Tuning a minibinder against a Nocardioides DUF2877 protein

The target, from a Nocardioides DUF2877 domain-containing protein: MLHLDDVPVPIGRTLDVTVPRLRHRSRVERDSRVDSAARSLPGAALAALAGLDTEARPAALVAALLGRGDGLTPLGDDVLCGWLALHRAAGQAPDLLLTEVRAEVAAQVGADGGRTGRLSAALLDCALHGEVLPEFGDWVAAVDPAARAVAQTRLLAIGHTSGAGLLLGADLALSHLSRRAGQSGTPDRNRHRHERSACA

The starting design, a 79-residue minibinder: GDGVYGILLARNKRTGERQFYEVELLPDADASDAEIAARVEEIQDLIERHAERHPEPDPDAPDPIENMEFSLVQVYRRR

Computed backbone of the complex, before any changes:
Amino acid sequence: MLHLDDVPVPIGRTLDVTVPRLRHRSRVERDSRVDSAARSLPGAALAALAGLDTEARPAALVAALLGRGDGLTPLGDDVLCGWLALHRAAGQAPDLLLTEVRAEVAAQVGADGGRTGRLSAALLDCALHGEVLPEFGDWVAAVDPAARAVAQTRLLAIGHTSGAGLLLGADLALSHLSRRAGQSGTPDRNRHRHERSACA
Amino acid sequence: GDGVYGILLARNKRTGERQFYEVELLPDADASDAEIAARVEEIQDLIERHAERHPEPDPDAPDPIENMEFSLVQVYRRR
Repeated sequence: MLHLDDVPVPIGRTLDVTVPRLRHRSRVERDSRVDSAARSLPGAALAALAGLDTEARPAALVAALLGRGDGLTPLGDDVLCGWLALHRAAGQAPDLLLTEVRAEVAAQVGADGGRTGRLSAALLDCALHGEVLPEFGDWVAAVDPAARAVAQTRLLAIGHTSGAGLLLGADLALSHLSRRAGQSGTPDRNRHRHERSACA
Repeated sequence: GDGVYGILLARNKRTGERQFYEVELLPDADASDAEIAARVEEIQDLIERHAERHPEPDPDAPDPIENMEFSLVQVYRRR
């Protein structure tokens, strides 16, 4: 029993919320709830997080998502959390997009914890530290496709925290990582990429 | 068991160490969104009052909790 301001609050077990090392590069399995989440958010911001828009401005894409959606944790905040946490789990040296999105989110959380609401500010702070729902961590660590499908189902079943938003964010981060890998050591002028719809 | 749960972050203001706890918010997993929002506000108010009573780390604090800062970071239904 925890006492906050001398009021007892029932607490349970401690949780390990540290996002594990990413053990696979498989995209999120298609699910109508993830598709619905994607349709409810600005497509340009999602394409930017997927690495499909090299001209995107990080402050603008964060502003387009931060606080977007109804409820205690807005869907846009969940997407940012999943994206940040997946990149933390991948553990690669950050590129410019990741660096600037991290800095922008940190600035929004640190400068005004009330801008998106207290709960969402705390959620985003946790994501910057690689701290996420254990069910998200299970998905990140699941090398076996059947175990990964079970983890996705469990995460999608979680209520007020939108598991769909977290998974969408993770899928966009996987797209971003895939595009970085596709830039393998060819030192020439073939860096132009046409824009197209991100999967999600 | 079934219910409405949250995740509580406890941060030690002296060390910066972070610890996470599951917290039971409501016993009924089918509690309305309004009931959940009201309970979340109650918890947030308690967290704020605790922080106001203990604004700075005190190495001589009689209770270690006085050096802890709390945040509610997740809310979810478990069925």

The site combines the target's N-terminal stretch, from Leu2 to Val17, with a helix running from Arg118 to His129 and the nearby Glu131 and Leu133. The binder's second strand lies along that stretch through backbone hydrogen bonds, its helix reaches target Leu4, Asp5 and Arg118, and its third strand rests against the target helix.

All structures and binding effects here are predicted from computer models, not measured. Each trial adds binder mutations to the parent, the best design so far.

Binder Arg18 forms salt bridges with target Asp125 and Glu131, while binder Glu41 and Gln44 meet target Arg118. Is the predicted effect of R18D+E41R+Q44L on affinity positive, negative or null? Negative. Asp18 sits near the like-charged Glu131, Arg41 only grazes Arg118, and Leu44 still leans on it. Reversing two well-matched charges is the likely cost, though neither reversal is isolated.

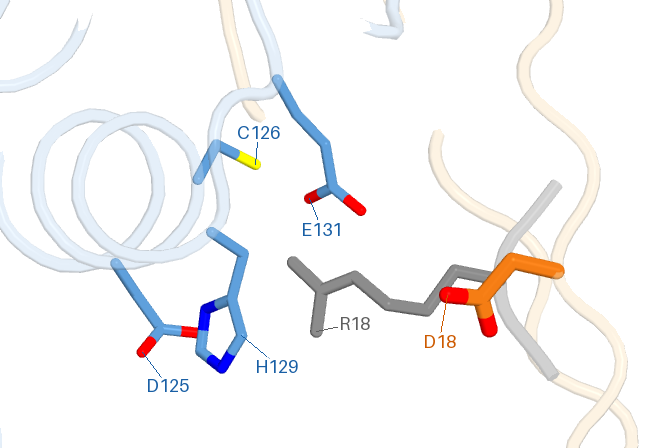
R18D beside target Asp125, His129 and Glu131, with the old side chain gray, the new one orange and target residues blue. Here and below, any dashes link polar atoms that lie close in one sampled model; only those that persist from model to model count as bonds in the text.

Besides its salt bridges, binder Arg18 touches target His129. In the binder helix, Leu46 rests on target Leu4 and Val7, and Ile47 brushes Leu4. Does R18Y+L46F+I47V sacrifice predicted binding strength? Yes, a great deal. The model no longer places the binder with confidence, so there are no new contacts to explain the loss.

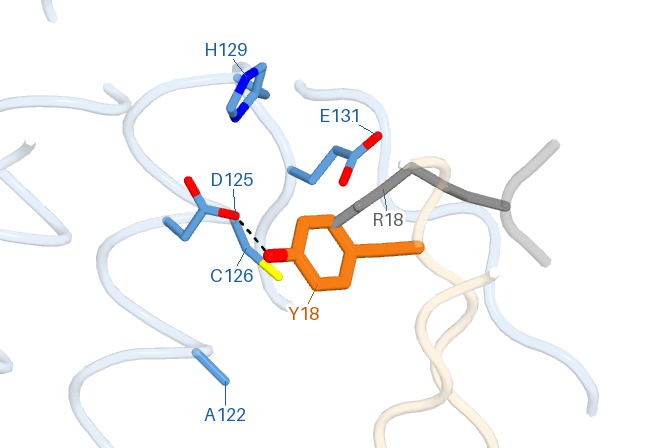
R18Y with target Asp125, His129 and Glu131.

Binder Leu9 lightly touches target Cys126, Leu46 covers target Leu4 and Val7, and Ile65 sits against target Leu2. Is L9F+L46M+I65T predicted to bind worse than the parent? Yes, worse. Phe9 gains contact with Cys126 and Met46 keeps leucine's partners, but Thr65 hardly reaches Leu2, and binder Ile43 leaves target Val9. Looser hydrophobic packing may be responsible.

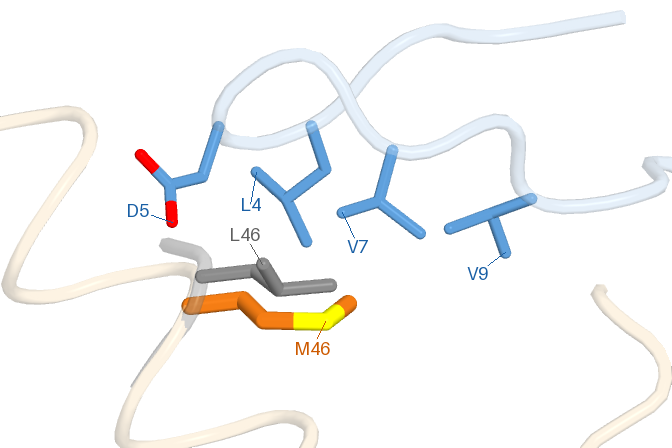
L46M with target Leu4, Asp5, Val7 and Val9.

Binder Asp33 skims target His160, Arg18 pairs with the target's acids, and Leu46 lies on target Leu4 and Val7. Should R18H+D33N+L46W go into affinity maturation? No, it seems to undermine predicted binding badly. His18 hydrogen-bonds to Glu131 without the salt bridges, and Asn33 stays marginal. Trp46 hydrogen-bonds to target Asp5 and the Leu4 backbone, but binder Arg49 loses Asp5 and binder His50 loses Leu4. The large ring may be displacing its neighbors, although the change at 18 could matter as much.

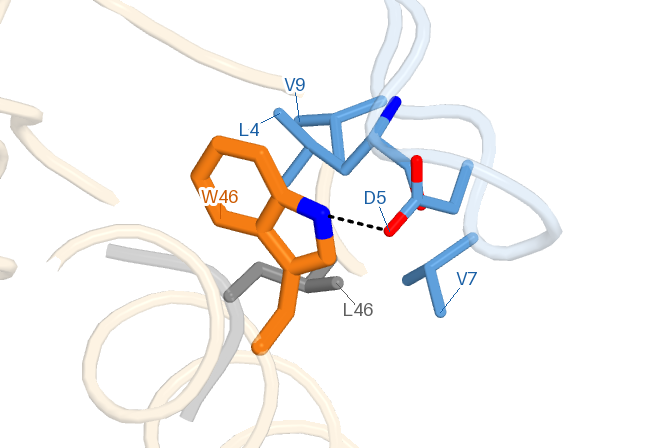
L46W with target Leu4, Asp5, Val7 and Val9.

Binder Gln44 lies against target Arg118, Gln74 against target Leu133, and Asp33 near target His160. Is D33E+Q44D+Q74L predicted to strengthen or weaken binding? To weaken it. Leu74 keeps Leu133 and Glu33 finds no lasting partner. Asp44 scarcely reaches Arg118 despite its complementary charge, and binder Glu41 loses its salt bridge there. A poorer hold on Arg118 is one possible cause.

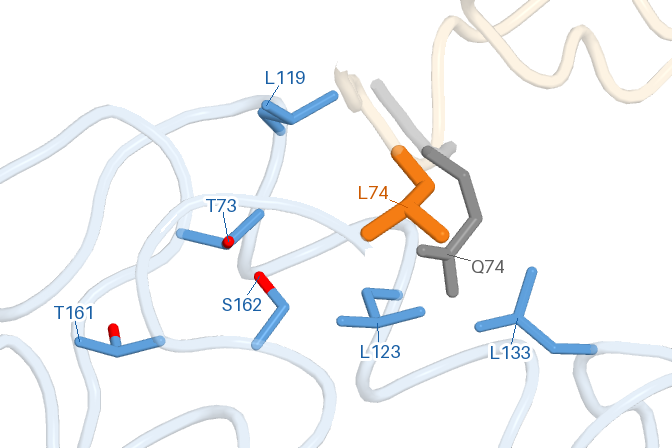
Q74L with target Leu119, Leu123 and Leu133.

Binder Phe20 pairs backbones with target Leu15, and its ring touches target Val17, Cys126 and Glu131. Is the modelled effect of F20H positive, negative or null? Positive, and this variant becomes the parent. His20 keeps the backbone pairing and the contacts with Val17 and Glu131, gives up Cys126, and adds a hydrogen bond to Glu131. A polar ring probably suits this border between a hydrophobic side chain and an acid.

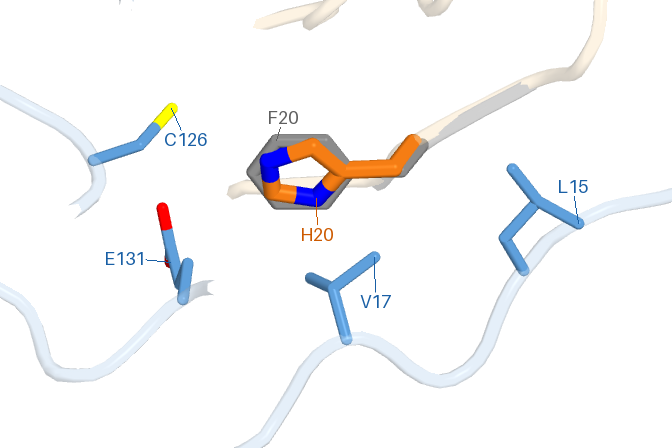
F20H with target Leu15, Val17, Cys126 and Glu131.

Binder Ile65 reaches from a loop to target Leu2. Does I65V sacrifice predicted binding strength? No, strength is preserved, and the parent stays. Val65 only brushes Leu2 and His3, so isoleucine's extra carbon apparently contributes little.

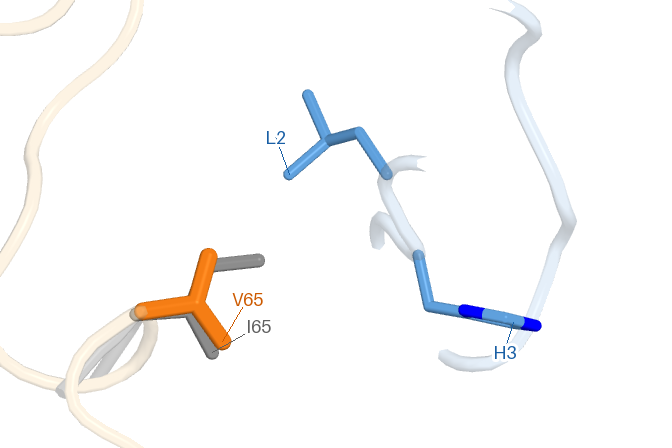
I65V beside target Leu2 and His3.

On the binder's second strand, Gln19 touches target Thr14 and Glu24 makes a backbone hydrogen bond with target Pro10, while the loop's Ile65 meets target Leu2. Is Q19T+E24L+I65V expected to bind worse than the parent? No, better, and all three mutations carry forward. Thr19 and Leu24 touch their partners only lightly and Val65 rests on Leu2, so the contacts don't explain the gain. Since I65V was neutral alone, the strand mutations are the likelier source, perhaps because threonine and leucine favor a strand conformation.

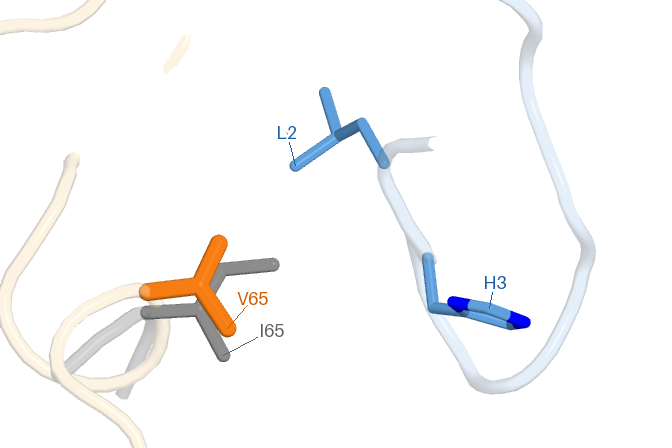
I65V, one of this trial's mutations, beside target Leu2 and His3.

Binder Arg18 still bridges target Asp125 and Glu131, now alongside His20. Should R18S go into affinity maturation? No, predicted binding falls sharply. Ser18 makes no stable contact, and His20 loses its hold on Glu131 too. Binder Asp45 gains a salt bridge to target Arg118 without rescuing the design. Serine may simply be too short to reach this polar patch.

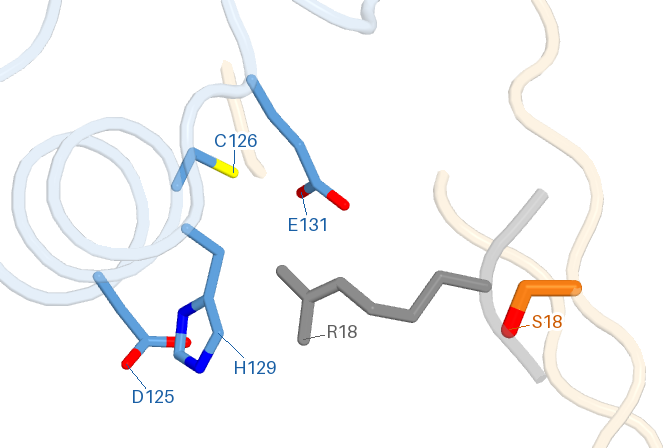
R18S with target Asp125, His129 and Glu131.

Binder Glu48 forms a salt bridge with target Arg118, Arg77 skirts target Ile158 to His160, and Arg18 holds the acidic patch. Is R18S+E48D+R77V predicted to strengthen or weaken binding? To weaken it greatly. Asp48 keeps its salt bridge and Val77 stays peripheral, but Ser18 is again without a partner and His20 loses its hydrogen bond. R18S alone did similar damage, so it probably accounts for this.

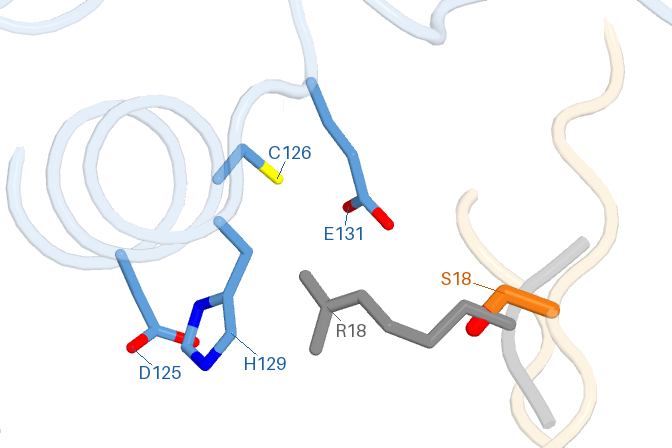
R18S, one of this trial's mutations, with target Asp125, His129 and Glu131.

Binder Glu48 shares target Arg118 with binder Glu41. Is the computed effect of E48D by itself positive, negative or null? Null, so the parent is unchanged. The shorter acid keeps the salt bridge, and binder Gln44 gains a hydrogen bond to Arg118 as Glu41 lets go. That flexible arginine seems to accept several arrangements of partners.

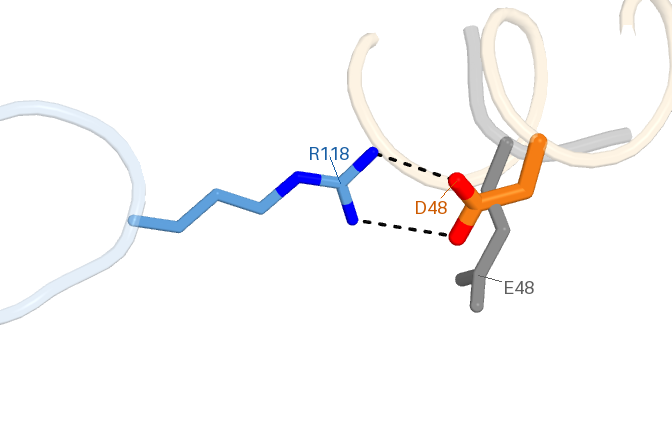
E48D beside target Arg118.

Binder Ile7 and Glu22 touch target Leu15, and Glu22 also pairs with the backbone of target Gly12 and Arg13. Salt bridges link Glu22 to Arg13, binder Glu41 to target Arg118, and binder Arg53 to target Asp5 and Asp6. Does I7R+E22R+E41I+R53E sacrifice predicted binding strength? Yes. The backbone pairing and Leu15 contacts survive, but Arg22 now faces Arg13, Glu53 faces Asp5, and Ile41 has no steady partner. Turning attraction into repulsion is the likely cause, though no single mutation can be blamed.

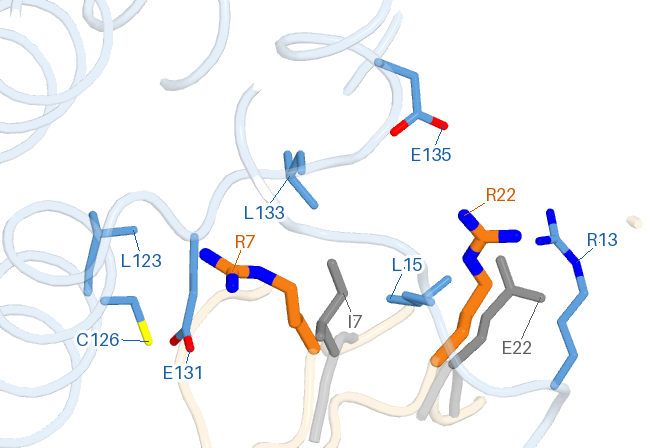
E22R and I7R with target Arg13, Leu15 and Leu133.

Binder Ile7 touches target Leu15, Val65 touches target Leu2, and Arg18 and His20 both engage target Glu131. Is I7V+R18F+H20F+V65F predicted to bind worse than the parent? Yes, far worse. Val7 keeps Leu15 and Phe65 adds target Ile11, but Phe18 has no lasting contact. Phe20 regains target Cys126 and cannot hydrogen-bond to Glu131. The extra hydrophobic contact apparently fails to make up for leaving that acid without its polar partners.

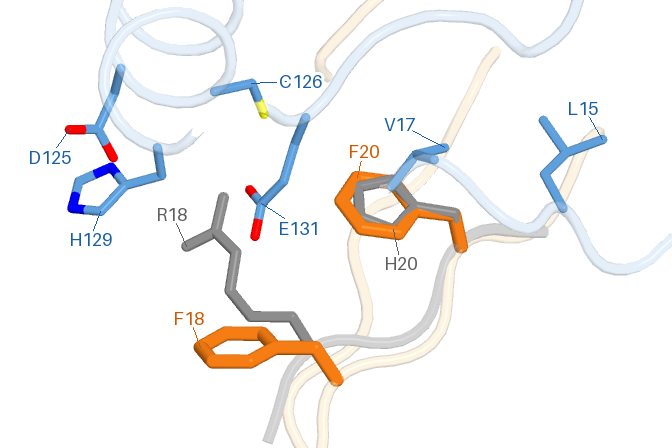
H20F and R18F with target Val17, Asp125, Cys126 and Glu131.

Binder Ile7 rests on target Leu15, Ile43 on target Val9, and Leu46 on target Leu4 and Val7, while Glu48 pairs with target Arg118. Should I7V+I43V+L46G+E48D go into affinity maturation? Yes, it seems to boost predicted binding, and it becomes the parent. Binder Val7, Val43 and Asp48 keep their partners, while Gly46 makes only glancing contact. Binder Arg39 now hydrogen-bonds to the backbone of target Pro8, binder Glu42 meets target Val7, and binder Val23 meets target Val9.

Smaller side chains may let the helix settle differently against the target's N-terminal strand. Glycine usually destabilizes a helix, however, and only E48D was tried alone, with a neutral result, so the credit belongs to the set.

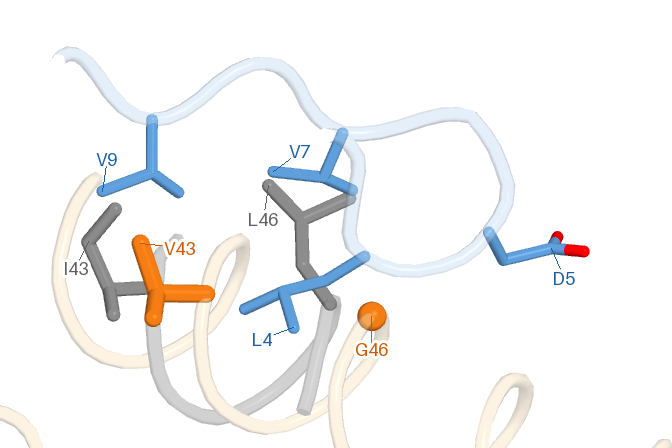
L46G and I43V with target Leu4, Asp5, Val7 and Val9.

Binder Leu8 grazes target Leu2, His50 grazes target Asp5, and Arg18 spans target Asp125 and Glu131. Is L8A+R18F+H50Y predicted to strengthen or weaken binding? To weaken it by a wide margin. Tyr50 picks up target Leu4, but neither Ala8 nor Phe18 holds a contact. A nonpolar ring at the acidic patch is the main suspect, although trimming Leu8 could also disturb the binder's fold.

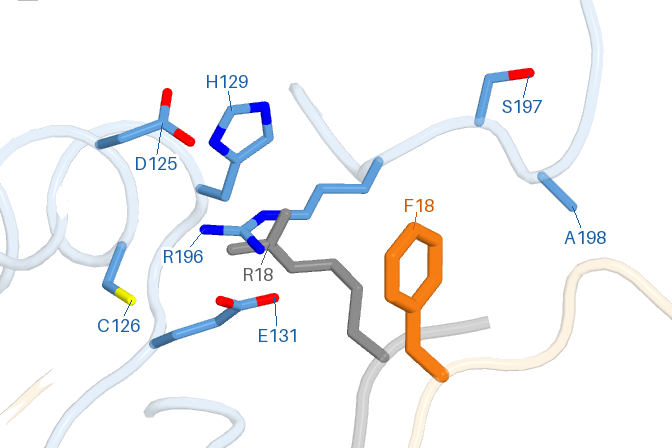
R18F with target Asp125, His129 and Glu131.

Binder Gly1 has no steady partner, Gln44 hydrogen-bonds to target Arg118, and Val73 sits on target Ala122, Leu123 and Cys126. Is the predicted effect of G1S+Q44N+V73P positive, negative or null? Null, and none of them is kept. Ser1 stays free, Asn44 preserves the hydrogen bond, and Pro73 retains Ala122 and Cys126. Binder Leu72 and Val75 each lose some packing, perhaps offset by a new salt bridge from binder Arg78 to target Glu135.

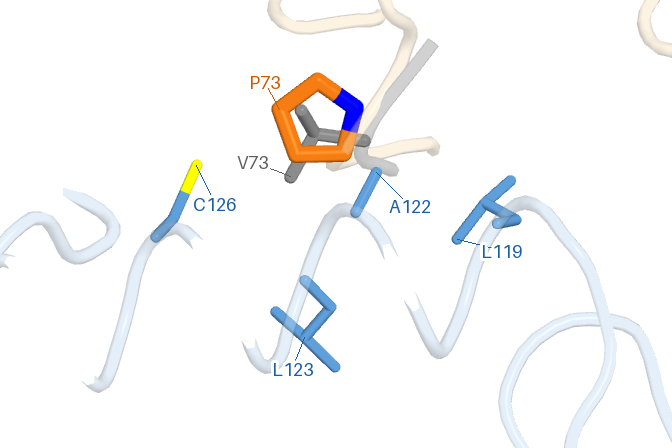
V73P with target Ala122, Leu123 and Cys126.

Binder His50 makes just a slight contact with target Asp5. Does H50F sacrifice modelled binding strength? No, it is preserved, and the parent stands. Phe50 reaches target Leu4 while binder Val65 loses target Leu2, which may be an even trade.

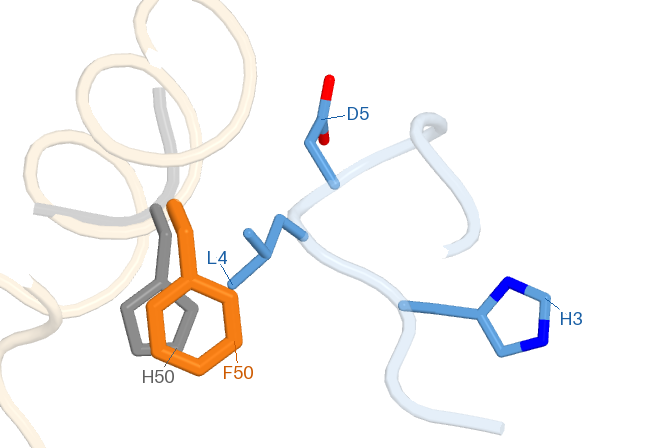
H50F with target His3, Leu4 and Asp5.

Binder Arg18 lies against target His129 and forms its salt bridges with Asp125 and Glu131. Is R18Q expected to bind worse than the parent? No, they are comparable, and arginine stays. Gln18 hardly touches Glu131, and His20 loses that residue as well. Elsewhere, binder Arg77 pairs backbones with target Gly159, Arg78 bridges to target Glu135, and Tyr76 meets target Leu133, which may compensate. The Arg18 salt bridges are therefore dispensable in this parent, and their loss may not fully explain the earlier setbacks.

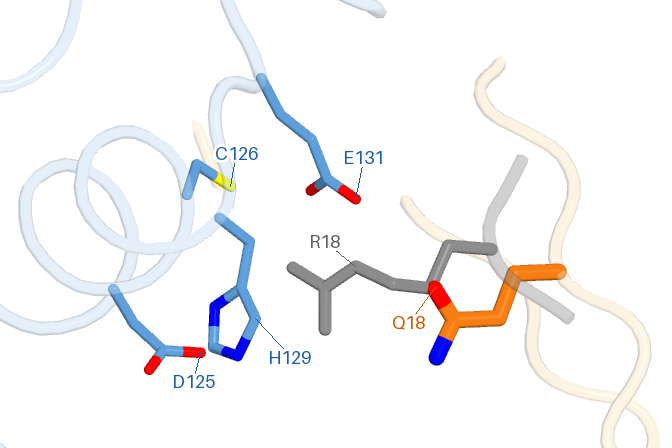
R18Q with target Asp125, His129 and Glu131.

The best design overall carries I7V+Q19T+F20H+E24L+I43V+L46G+E48D+I65V. It is predicted to bind far better than the start, with a confidently modelled interface.

Its sequence: GDGVYGVLLARNKRTGERTHYEVLLLPDADASDAEIAARVEEVQDGIDRHAERHPEPDPDAPDPVENMEFSLVQVYRRR

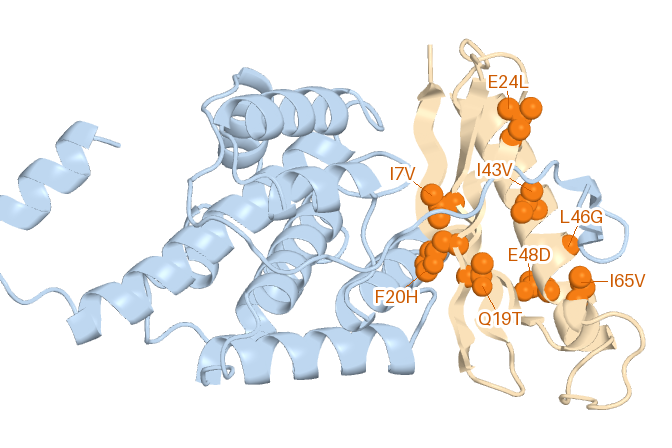
The final complex, with the target pale blue, the binder pale orange and side chains that differ from the start as orange spheres.

The predictions favor a binder strand whose positions 20, 22 and 24 pair with the target backbone between Pro10 and Leu15. Histidine beats phenylalanine at binder position 20, next to target Glu131. Position 18 favors a long polar side chain, either arginine or, in the final background, glutamine. Serine there is costly, and every variant with aspartate or a ring at 18 fared worse, though always alongside other mutations.

Elsewhere, the favored design matches charges, with binder Glu22 at target Arg13, an acid at 48 and an amide at 44 for target Arg118, and arginines at 49 and 53 for target Asp5 and Asp6. Hydrophobic residues at binder positions 7, 23, 43, 47, 65 and 70 cover the target's N-terminal stretch, while positions 72, 73 and 75 cover its helix. The models favor small side chains at 7, 43 and 46 as a group, and argue against placing like charges face to face or adding bulk at 46.